The starting design was a 125-residue nanobody against the bacterial hydrogenase maturation factor HypC.

Target sequence: MCLAIPGQIVEISEATAKVNIMGMESEVNIQIIEEAQIGDYVLIHAGCAIQKIDIEYFEELNDLLKLLSKVEVNDEQEIFN

Starting nanobody: QVQLVESGGGVVQPGRSLRLSCAASGSLSLIKNIGWYRQAPGKQRELVASIRIADDSLNYADSVKGRFTISRDNSKNTMYLQMNSLKPEDTAVYYCYAKQFRIISPIGVETTEYWGQGTQVTVSS

Predicted structure:
């Protein structure tokens, strides 16, 4: 299964929110997030925000996603290429 | 599992240059950062220079900015530290390091640090 995706809430509408994921917006279910607020960082799995995360972990996961996207272009990561 | 081997240390006079090398081997996927730390006698290990792999950004300690340059040669899985205008306070054991992401579950990501054995740099008259 895929890694949970980090995003930032930019708009809230009752049970859903628009979440910015690496510059693109998606609607996700936020029913299990307590006191969701615009600007919150969340993990997204299977179309649902599943927990809040802090900015440090959010940035860490974004780095990982950037590295993973490089692997999908190449069979191996280009750390010394 | 990442193995790192430093080389290029030595004894030099102030104002001279040295170039350190760090050869990397093993599982080199998902590396977050690579770089150099140093430790002088009686002091804590401190960051000297690093490369953030996701965007190739460089970070230097203030004490070495303008004098040291970190670089890499991807064809040889080797990174370098060019140390110019060396001063006695640069005397230390220099360590190559790497941080690697490890995905432990769909929601769990950790990092692991790997260190070389160190190479001695001594700057003295």
């Amino acid at each position: 299964m895929c890694l949970a995706i980090p995003g930032q809430i930019v708009e809230i509408s009752e049970a859903t929110a628009k979440v910015n994921i690496m510059g693109m917006e998606s609607e996700v279910n936020i029913q299990i997030i307590e006191e969701a607020q615009i600007g919150d960082y969340v993990l997204i799995h299977a179309g649902c925000a599943i927990q809040k995360i802090d900015i440090e972990y959010f940035e860490e996961l974004n780095d990982l996603l950037k590295l993973l996207s490089k692997v999908e272009v190449n069979d191996e990561q280009e750390i010394f290429n | 599992q990442v193995q790192l081997v430093e080389s290029g240390g030595g004894v030099v006079q102030p104002g001279r240059s040295l170039r350190l090398s760090c050869a990397a081997s093993g599982s080199l996927s998902l590396i977050k950062n690579i770089g150099w730390y140093r430790q002088a006698p009686g002091k804590q290990r401190e960051l000297v220079a690093s490369i953030r792999i996701a965007d190739d950004s460089l970070n230097y300690a203030d004490s070495v900015k303008g004098r040291f340059t970190i670089s890499r040669d991807n064809s040889k899985n080797t990174m370098y530290l060019q140390m110019n205008s060396l001063k006695p306070e640069d005397t230390a054991v220099y360590y190559c390091y790497a941080k690697q992401f490890r995905i432990i579950s769909p929601i769990g990501v950790e990092t692991t640090e790997y260190w070389g054995q160190g190479t001695q740099v001594t700057v003295s008259s």

All structures and binding outcomes here were predicted by computer, and none was measured. Numbering is sequential along each chain, with no antibody scheme applied.

The nanobody's three binding loops, CDR1 to CDR3, lay along a target helix. Its Leu30, Phe101, Ile103 and Val109 covered a hydrophobic strip formed by target Tyr57, Leu61, Leu64, Leu67 and Leu68, while its Lys32 and Arg52 formed salt bridges with target Glu60 and Asp63. The CDR3 tip reached target Ala4 and Leu43, and the framework cradled target Phe80. Each mutant was made from the incumbent, the best nanobody so far, and compared with it.

## Mutant 1

After leucine 30 to threonine, arginine 52 to glutamine, alanine 54 to phenylalanine and isoleucine 107 to proline, the predicted interface was far less stable. No reliable pose emerged. Losing the charge that paired with target Asp63 could have hurt, as could forcing a ring against target Lys66, but the four mutations could not be separated.

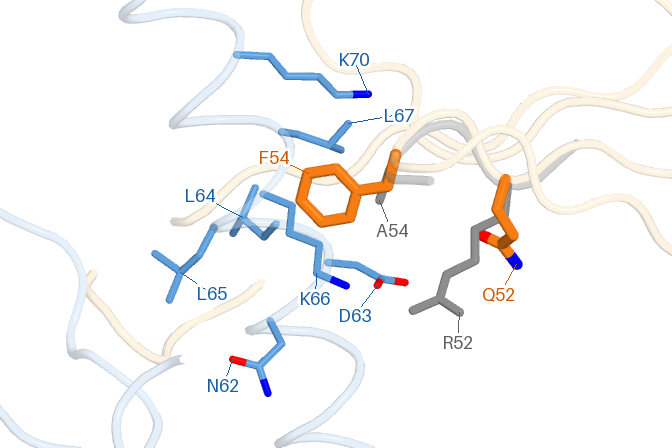
Alanine 54 to phenylalanine and arginine 52 to glutamine, laid onto the earlier pose near target Asp63 and Lys66, with old side chains gray, new ones orange and target residues blue. Only one of the repeated predictions is pictured each time, with dashes for its possible hydrogen bonds; the discussion ignores those that don't recur across predictions.

## Mutant 2

With alanine 54 to leucine and isoleucine 107 to valine, computed affinity declined. The binding position became uncertain. Nanobody Ala54 had sat close against target Asp63 and Lys66, perhaps leaving little room for leucine, though the shorter valine might also have fallen short of target Leu43.

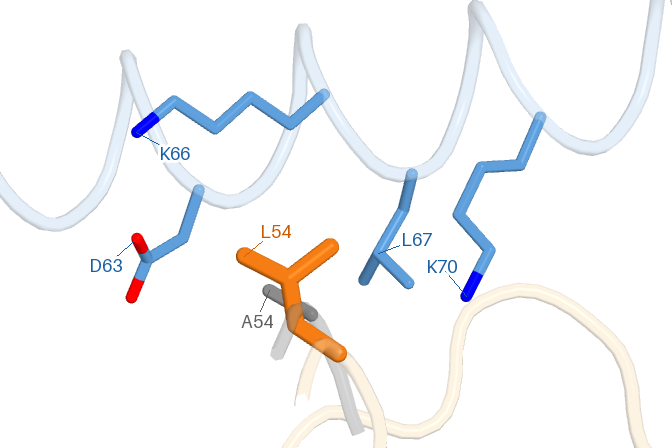
Alanine 54 to leucine, with target Asp63, Lys66, Leu67 and Lys70.

## Mutant 3

Predicted affinity after isoleucine 103 to tryptophan stood far below the incumbent's. Isoleucine had rested against target Leu64, and this mutation alone left the complex without a dependable pose. The broad, rigid indole probably did not fit the space.

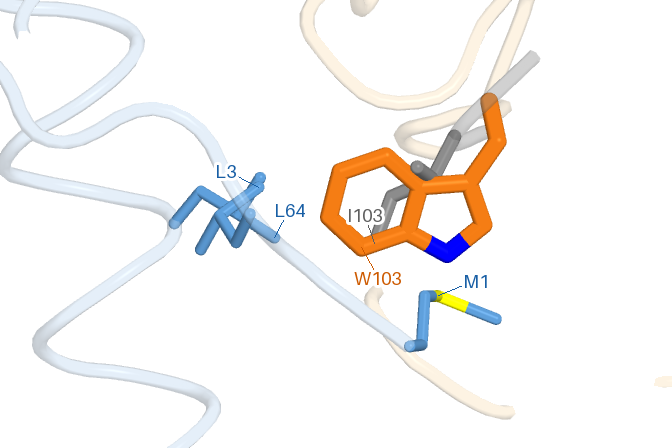
Isoleucine 103 to tryptophan, with target Met1, Leu3 and Leu64.

## Mutant 4

Once leucine 30 to methionine, isoleucine 31 to threonine, arginine 52 to lysine and valine 109 to leucine were in the sequence, expected affinity was essentially unchanged. Lysine preserved the salt bridge to target Asp63, and nanobody Leu109 kept valine's contacts while adding target Glu60. The mutated CDR1 residues let go of target Leu68 and Ile79, and some framework contacts with the target's tail disappeared. Retaining charge at 52 and hydrophobicity at 30 and 109 may have been enough.

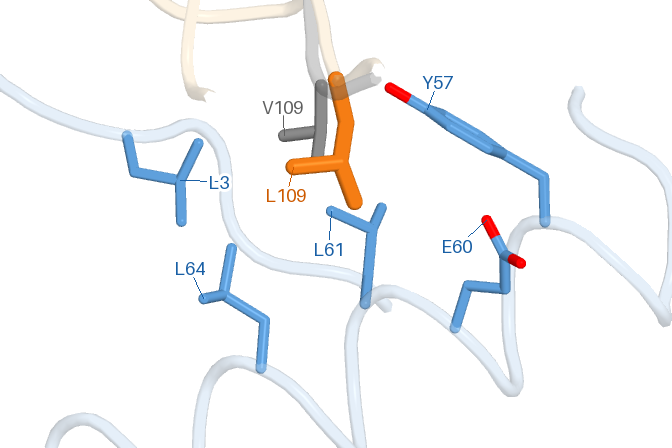
Valine 109 to leucine, with target Tyr57, Glu60, Leu61 and Leu64.

## Mutant 5

Modelled with the target, the glycine 108 to leucine mutant appeared to bind more strongly, and it became the incumbent. The contacts did not explain this: both residues only grazed target Tyr57, and nanobody Ala54 lost its hold on target Asp63 and Lys70. Replacing a flexible glycine may have steadied CDR3.

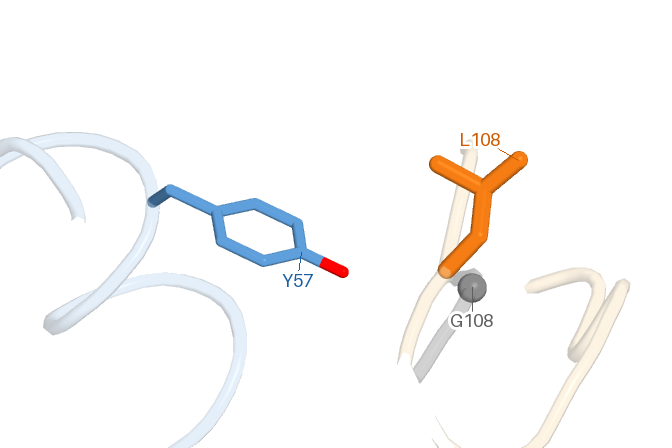
Glycine 108 to leucine, beside target Tyr57.

## Mutant 6

Following phenylalanine 101 to tyrosine, predicted binding was reduced. The ring stayed against target Leu64 and Leu67 and gained a hydrogen bond to the backbone of target Glu60, but lost contact with target Asp63. Nanobody Ala54 also left target Leu67. The new bond apparently did not repay the cost of accommodating a hydroxyl.

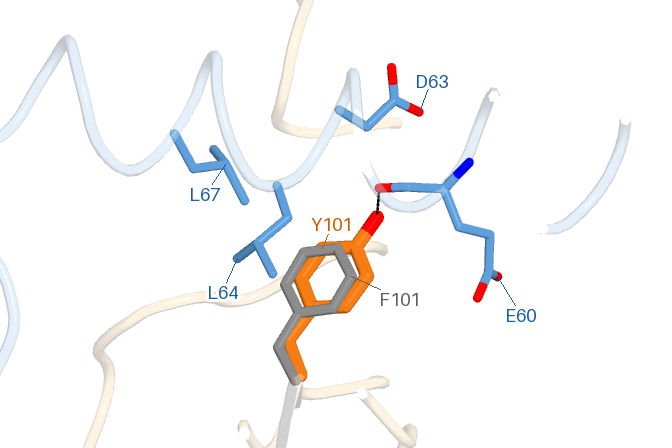
Phenylalanine 101 to tyrosine, with target Glu60, Asp63, Leu64 and Leu67.

## Mutant 7

With leucine 30 to phenylalanine, arginine 52 to methionine, isoleucine 53 to proline and leucine 108 to asparagine, the modelled interface was much less stable. No trustworthy pose remained. Methionine could not form a salt bridge with target Asp63, and proline might have distorted CDR2 beside target Leu67 and Lys70, but neither mutation was isolated.

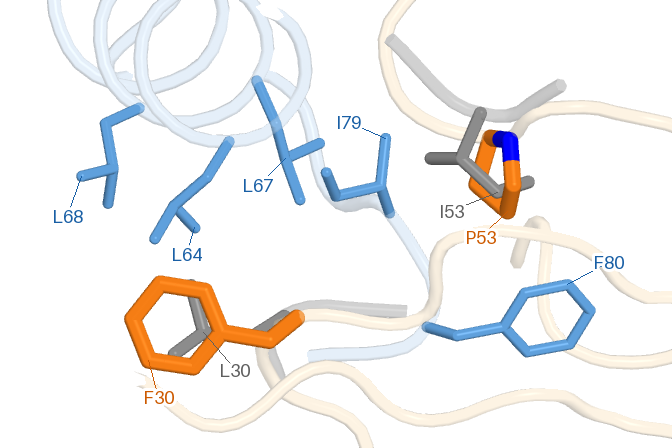
Leucine 30 to phenylalanine and isoleucine 53 to proline, laid onto the earlier pose near target Leu64, Leu67, Leu68 and Phe80.

## Mutant 8

For leucine 30 to tyrosine, isoleucine 103 to tyrosine, proline 106 to leucine and threonine 111 to tryptophan, computed affinity fell sharply. The nanobody could not be placed with confidence. Its Leu30 and Ile103 had both touched target Leu64, where two rings may have been crowded. Removing proline could also have loosened the backbone hydrogen bond to target Ala4.

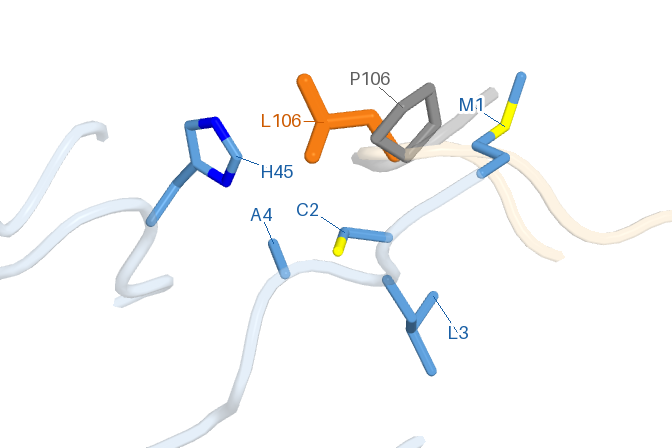
Proline 106 to leucine, with target Met1, Leu3, Ala4 and His45.

## Mutant 9

After serine 29 to tyrosine, isoleucine 53 to threonine, aspartate 56 to asparagine and phenylalanine 101 to histidine, predicted affinity stood below the incumbent's. Nanobody Tyr29 only brushed the target, and Asn56 made no lasting contact. Its more polar Thr53 and His101 both gave up close contact with target Leu67, so poorer burial of that leucine was a plausible cause.

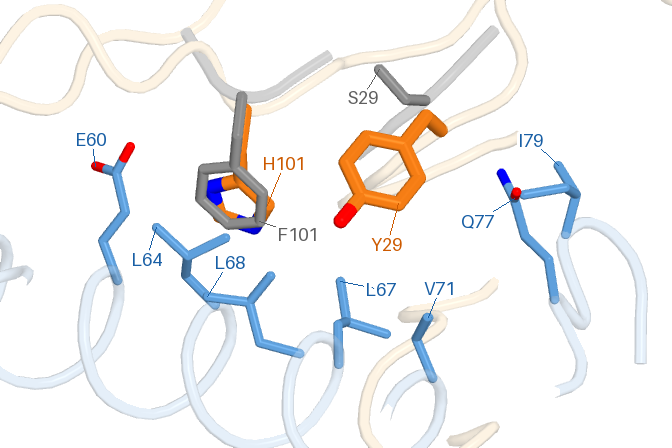
Phenylalanine 101 to histidine and serine 29 to tyrosine, with target Glu60, Leu64, Leu67 and Leu68.

## Mutant 10

Once lysine 32 to alanine and aspartate 55 to threonine were in place, expected affinity was higher, and both were carried forward. Nanobody Lys99 took over the salt bridge to target Glu60 from Lys32, while nanobody Ile107 moved from target Leu43 to Ile50. Threonine only skimmed target Asp63 and Lys66, though removing a negative charge near that aspartate may have helped. Neither mutation could be credited alone.

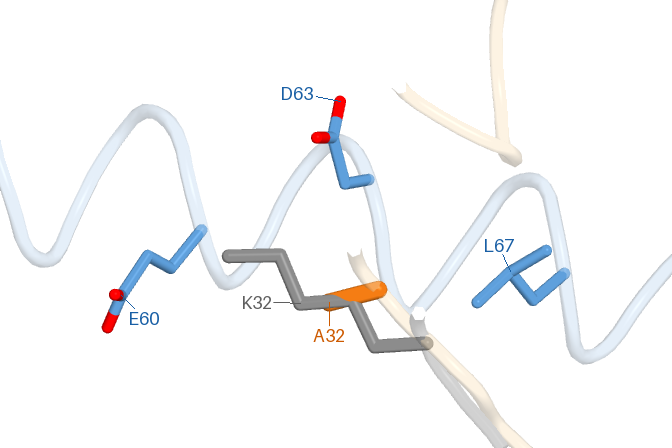
Lysine 32 to alanine, with target Glu60, Asp63 and Leu67.

## Mutant 11

In the modelled complex, the mutant with serine 29 to leucine and isoleucine 53 to methionine seemed to bind about as well as the incumbent. Nanobody Leu29 found no stable partner. Methionine traded target Leu67 for Phe80 and a backbone hydrogen bond to target Lys70, apparently an even exchange.

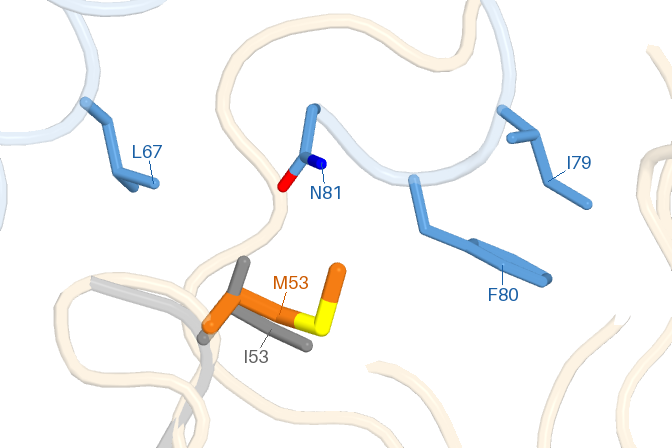
Isoleucine 53 to methionine, with target Leu67, Ile79 and Phe80.

## Mutant 12

Following phenylalanine 101 to leucine and threonine 111 to arginine, computed binding was weaker. Arginine formed salt bridges with target Glu56 and Glu60. Leucine, however, reached only target Leu64, whereas phenylalanine had also covered target Glu60, Asp63 and Leu67. The lost coverage may have outweighed the new charge pairs, or the arginine may itself have been costly.

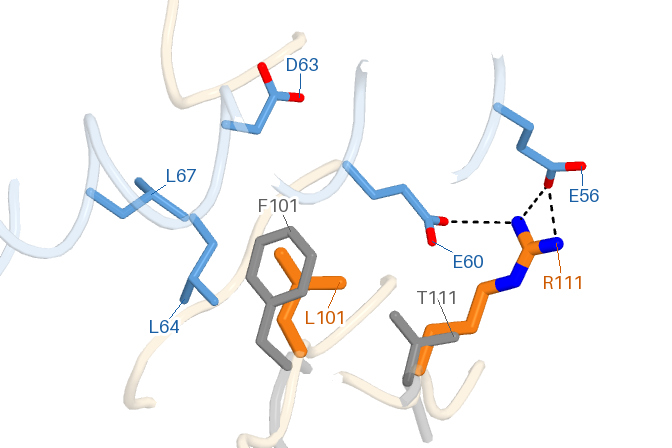
Phenylalanine 101 to leucine and threonine 111 to arginine, with target Glu56, Glu60, Leu64 and Leu67.

## Mutant 13

After isoleucine 53 to leucine and phenylalanine 101 to valine, the predicted interface was far less stable. Both positions lost target Leu67, and the small valine touched only target Leu64. Nanobody Leu53 reached target Ile79 and Lys70, and nanobody Asp56 formed a salt bridge with that lysine, but these evidently did not compensate. Hydrophobicity without a ring's breadth seemed insufficient at 101.

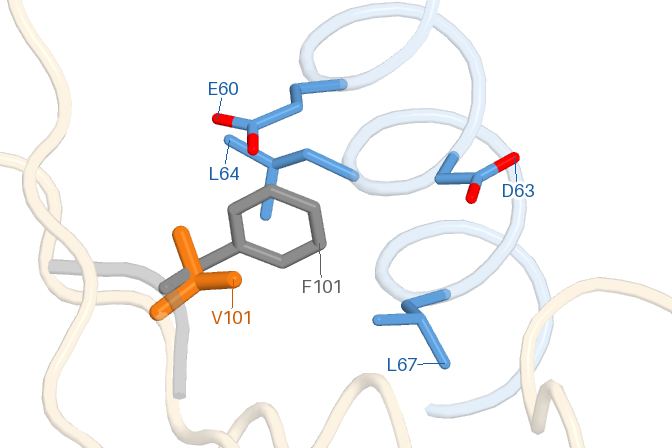
Phenylalanine 101 to valine, with target Glu60, Asp63, Leu64 and Leu67.

## Mutant 14

For isoleucine 53 to methionine, isoleucine 107 to phenylalanine, leucine 108 to arginine and glutamate 113 to aspartate, computed affinity held roughly steady. Methionine again moved to target Phe80, and phenylalanine added target His45 to the contact with Ile50. Nanobody Arg108 only grazed target Tyr57 and Asp113 stayed clear, suggesting that these peripheral positions tolerated variety.

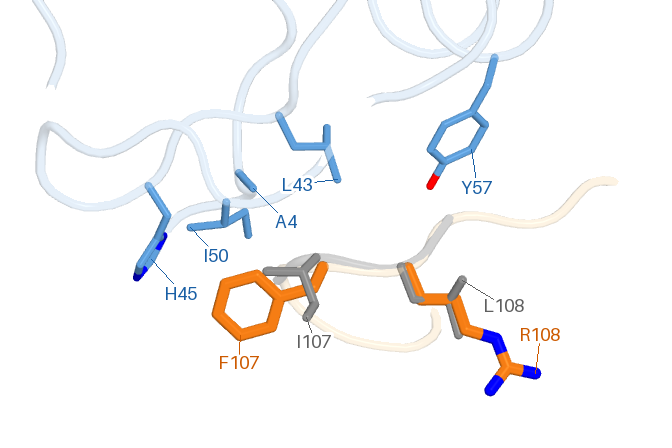
Isoleucine 107 to phenylalanine and leucine 108 to arginine, with target His45, Ile50 and Tyr57.

## Mutant 15

Predicted affinity after alanine 32 to leucine and threonine 111 to arginine stood below the incumbent's. Leucine settled against target Glu60 and Asp63, and arginine paired with that glutamate. Meanwhile nanobody Phe101 lost target Asp63 and Leu67, and nanobody Ile103 lost target Leu64. The larger side chains may have pushed these hydrophobic residues out of place.

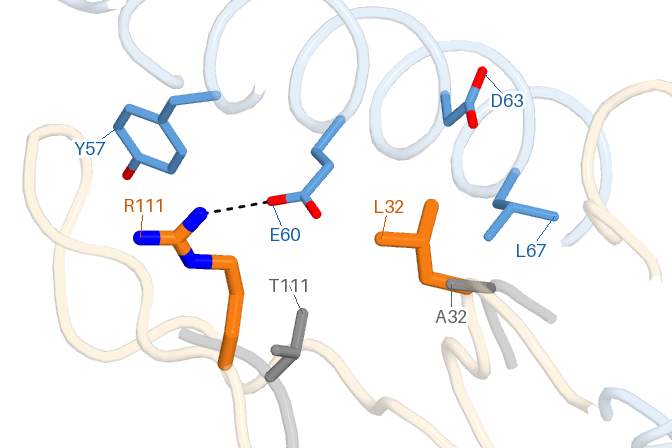
Alanine 32 to leucine and threonine 111 to arginine, with target Tyr57, Glu60, Asp63 and Leu67.

## Mutant 16

Once serine 29 to leucine, isoleucine 34 to histidine, isoleucine 53 to methionine and glutamate 110 to isoleucine were introduced, expected affinity was higher, making this the incumbent. Nanobody Leu29 now lay against target Asp75, Glu78 and Ile79, and nanobody Leu30 gained target Leu67 and Ile79. Target Phe80 exchanged nanobody residue 34 for Ile103, while nanobody Met53 made only glancing contact.

The mutations at 29 and 53 had brought no predicted gain in mutant 11, so adding His34 and Ile110 made the difference. Neither touched the target steadily, which suggested an indirect effect, perhaps on how the target's tail settled.

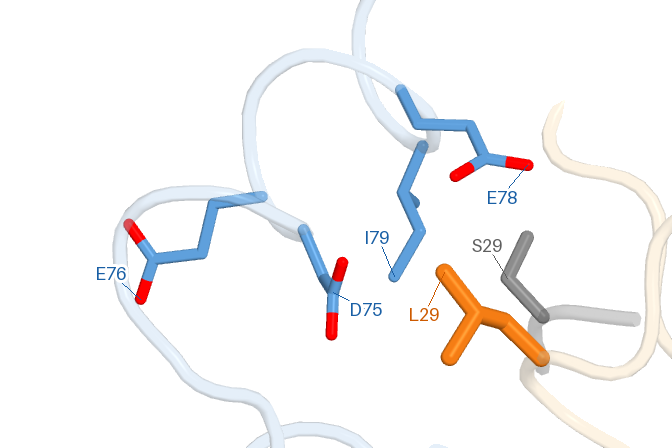
Serine 29 to leucine, with target Asp75, Glu78 and Ile79.

## Mutant 17

Modelled with serine 27 to arginine, leucine 29 to valine, serine 105 to alanine and threonine 111 to leucine, the nanobody appeared to bind more weakly. Arginine paired with target Asp75, but the shorter valine kept only target Ile79, and nanobody Ala105 remained marginal. Nanobody Leu111 moved against target Glu60, which lost its salt bridge to nanobody Lys99. Either loss could have contributed.

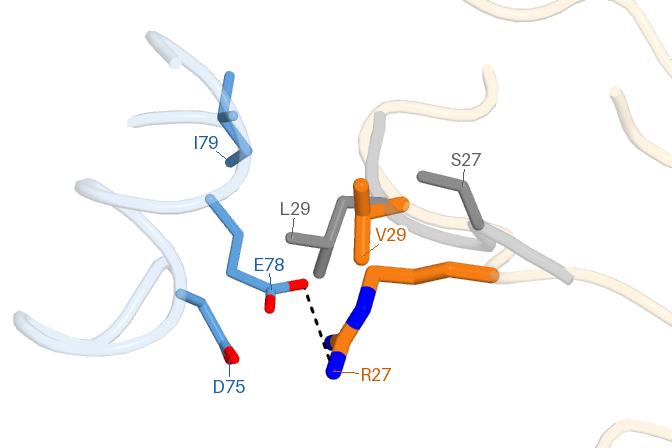
Leucine 29 to valine and serine 27 to arginine, with target Asp75, Glu78 and Ile79.

## The resulting design

Mutant 16 was the best overall, carrying Leu29, Ala32, His34, Met53, Thr55, Leu108 and Ile110. Its predicted binding was far better than the starting design's, although confidence in the modelled interface was only moderate.

Final nanobody: QVQLVESGGGVVQPGRSLRLSCAASGSLLLIANHGWYRQAPGKQRELVASIRMATDSLNYADSVKGRFTISRDNSKNTMYLQMNSLKPEDTAVYYCYAKQFRIISPILVITTEYWGQGTQVTVSS

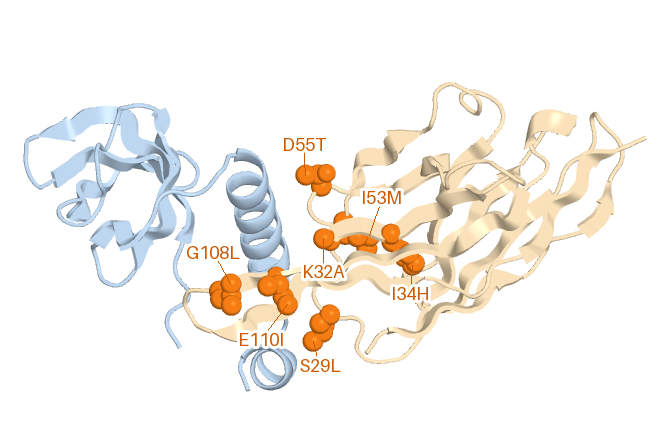
The final complex, with the target pale blue, the nanobody pale orange and side chains that differ from the start as orange spheres.

## What HypC wants from a binder

The predictions favored close hydrophobic coverage of the target helix, especially Leu64 and Leu67. On the nanobody, that meant phenylalanine at 101 and medium-sized, nonaromatic hydrophobic residues at 30, 103 and 109. Nanobody Arg52 and Lys99 flanked this core, pairing with target Asp63 and Glu60, and a small Ala54 fitted against the helix. At the edges, nanobody Leu29 met the target's tail around Ile79, Pro106 made a backbone hydrogen bond with target Ala4, and a hydrophobic residue at 107 covered target His45 and Ile50.

The clearest things to avoid were tyrosine at 101 and tryptophan at 103, each predicted to weaken binding on its own. Smaller residues at 101, rings at 30, an uncharged 52 and larger residues at 54 or 111 also accompanied predicted losses, though always alongside other mutations. Extra salt bridges did not rescue mutants that disturbed the hydrophobic core, whereas replacing glycine 108 improved predicted binding with hardly any direct contact.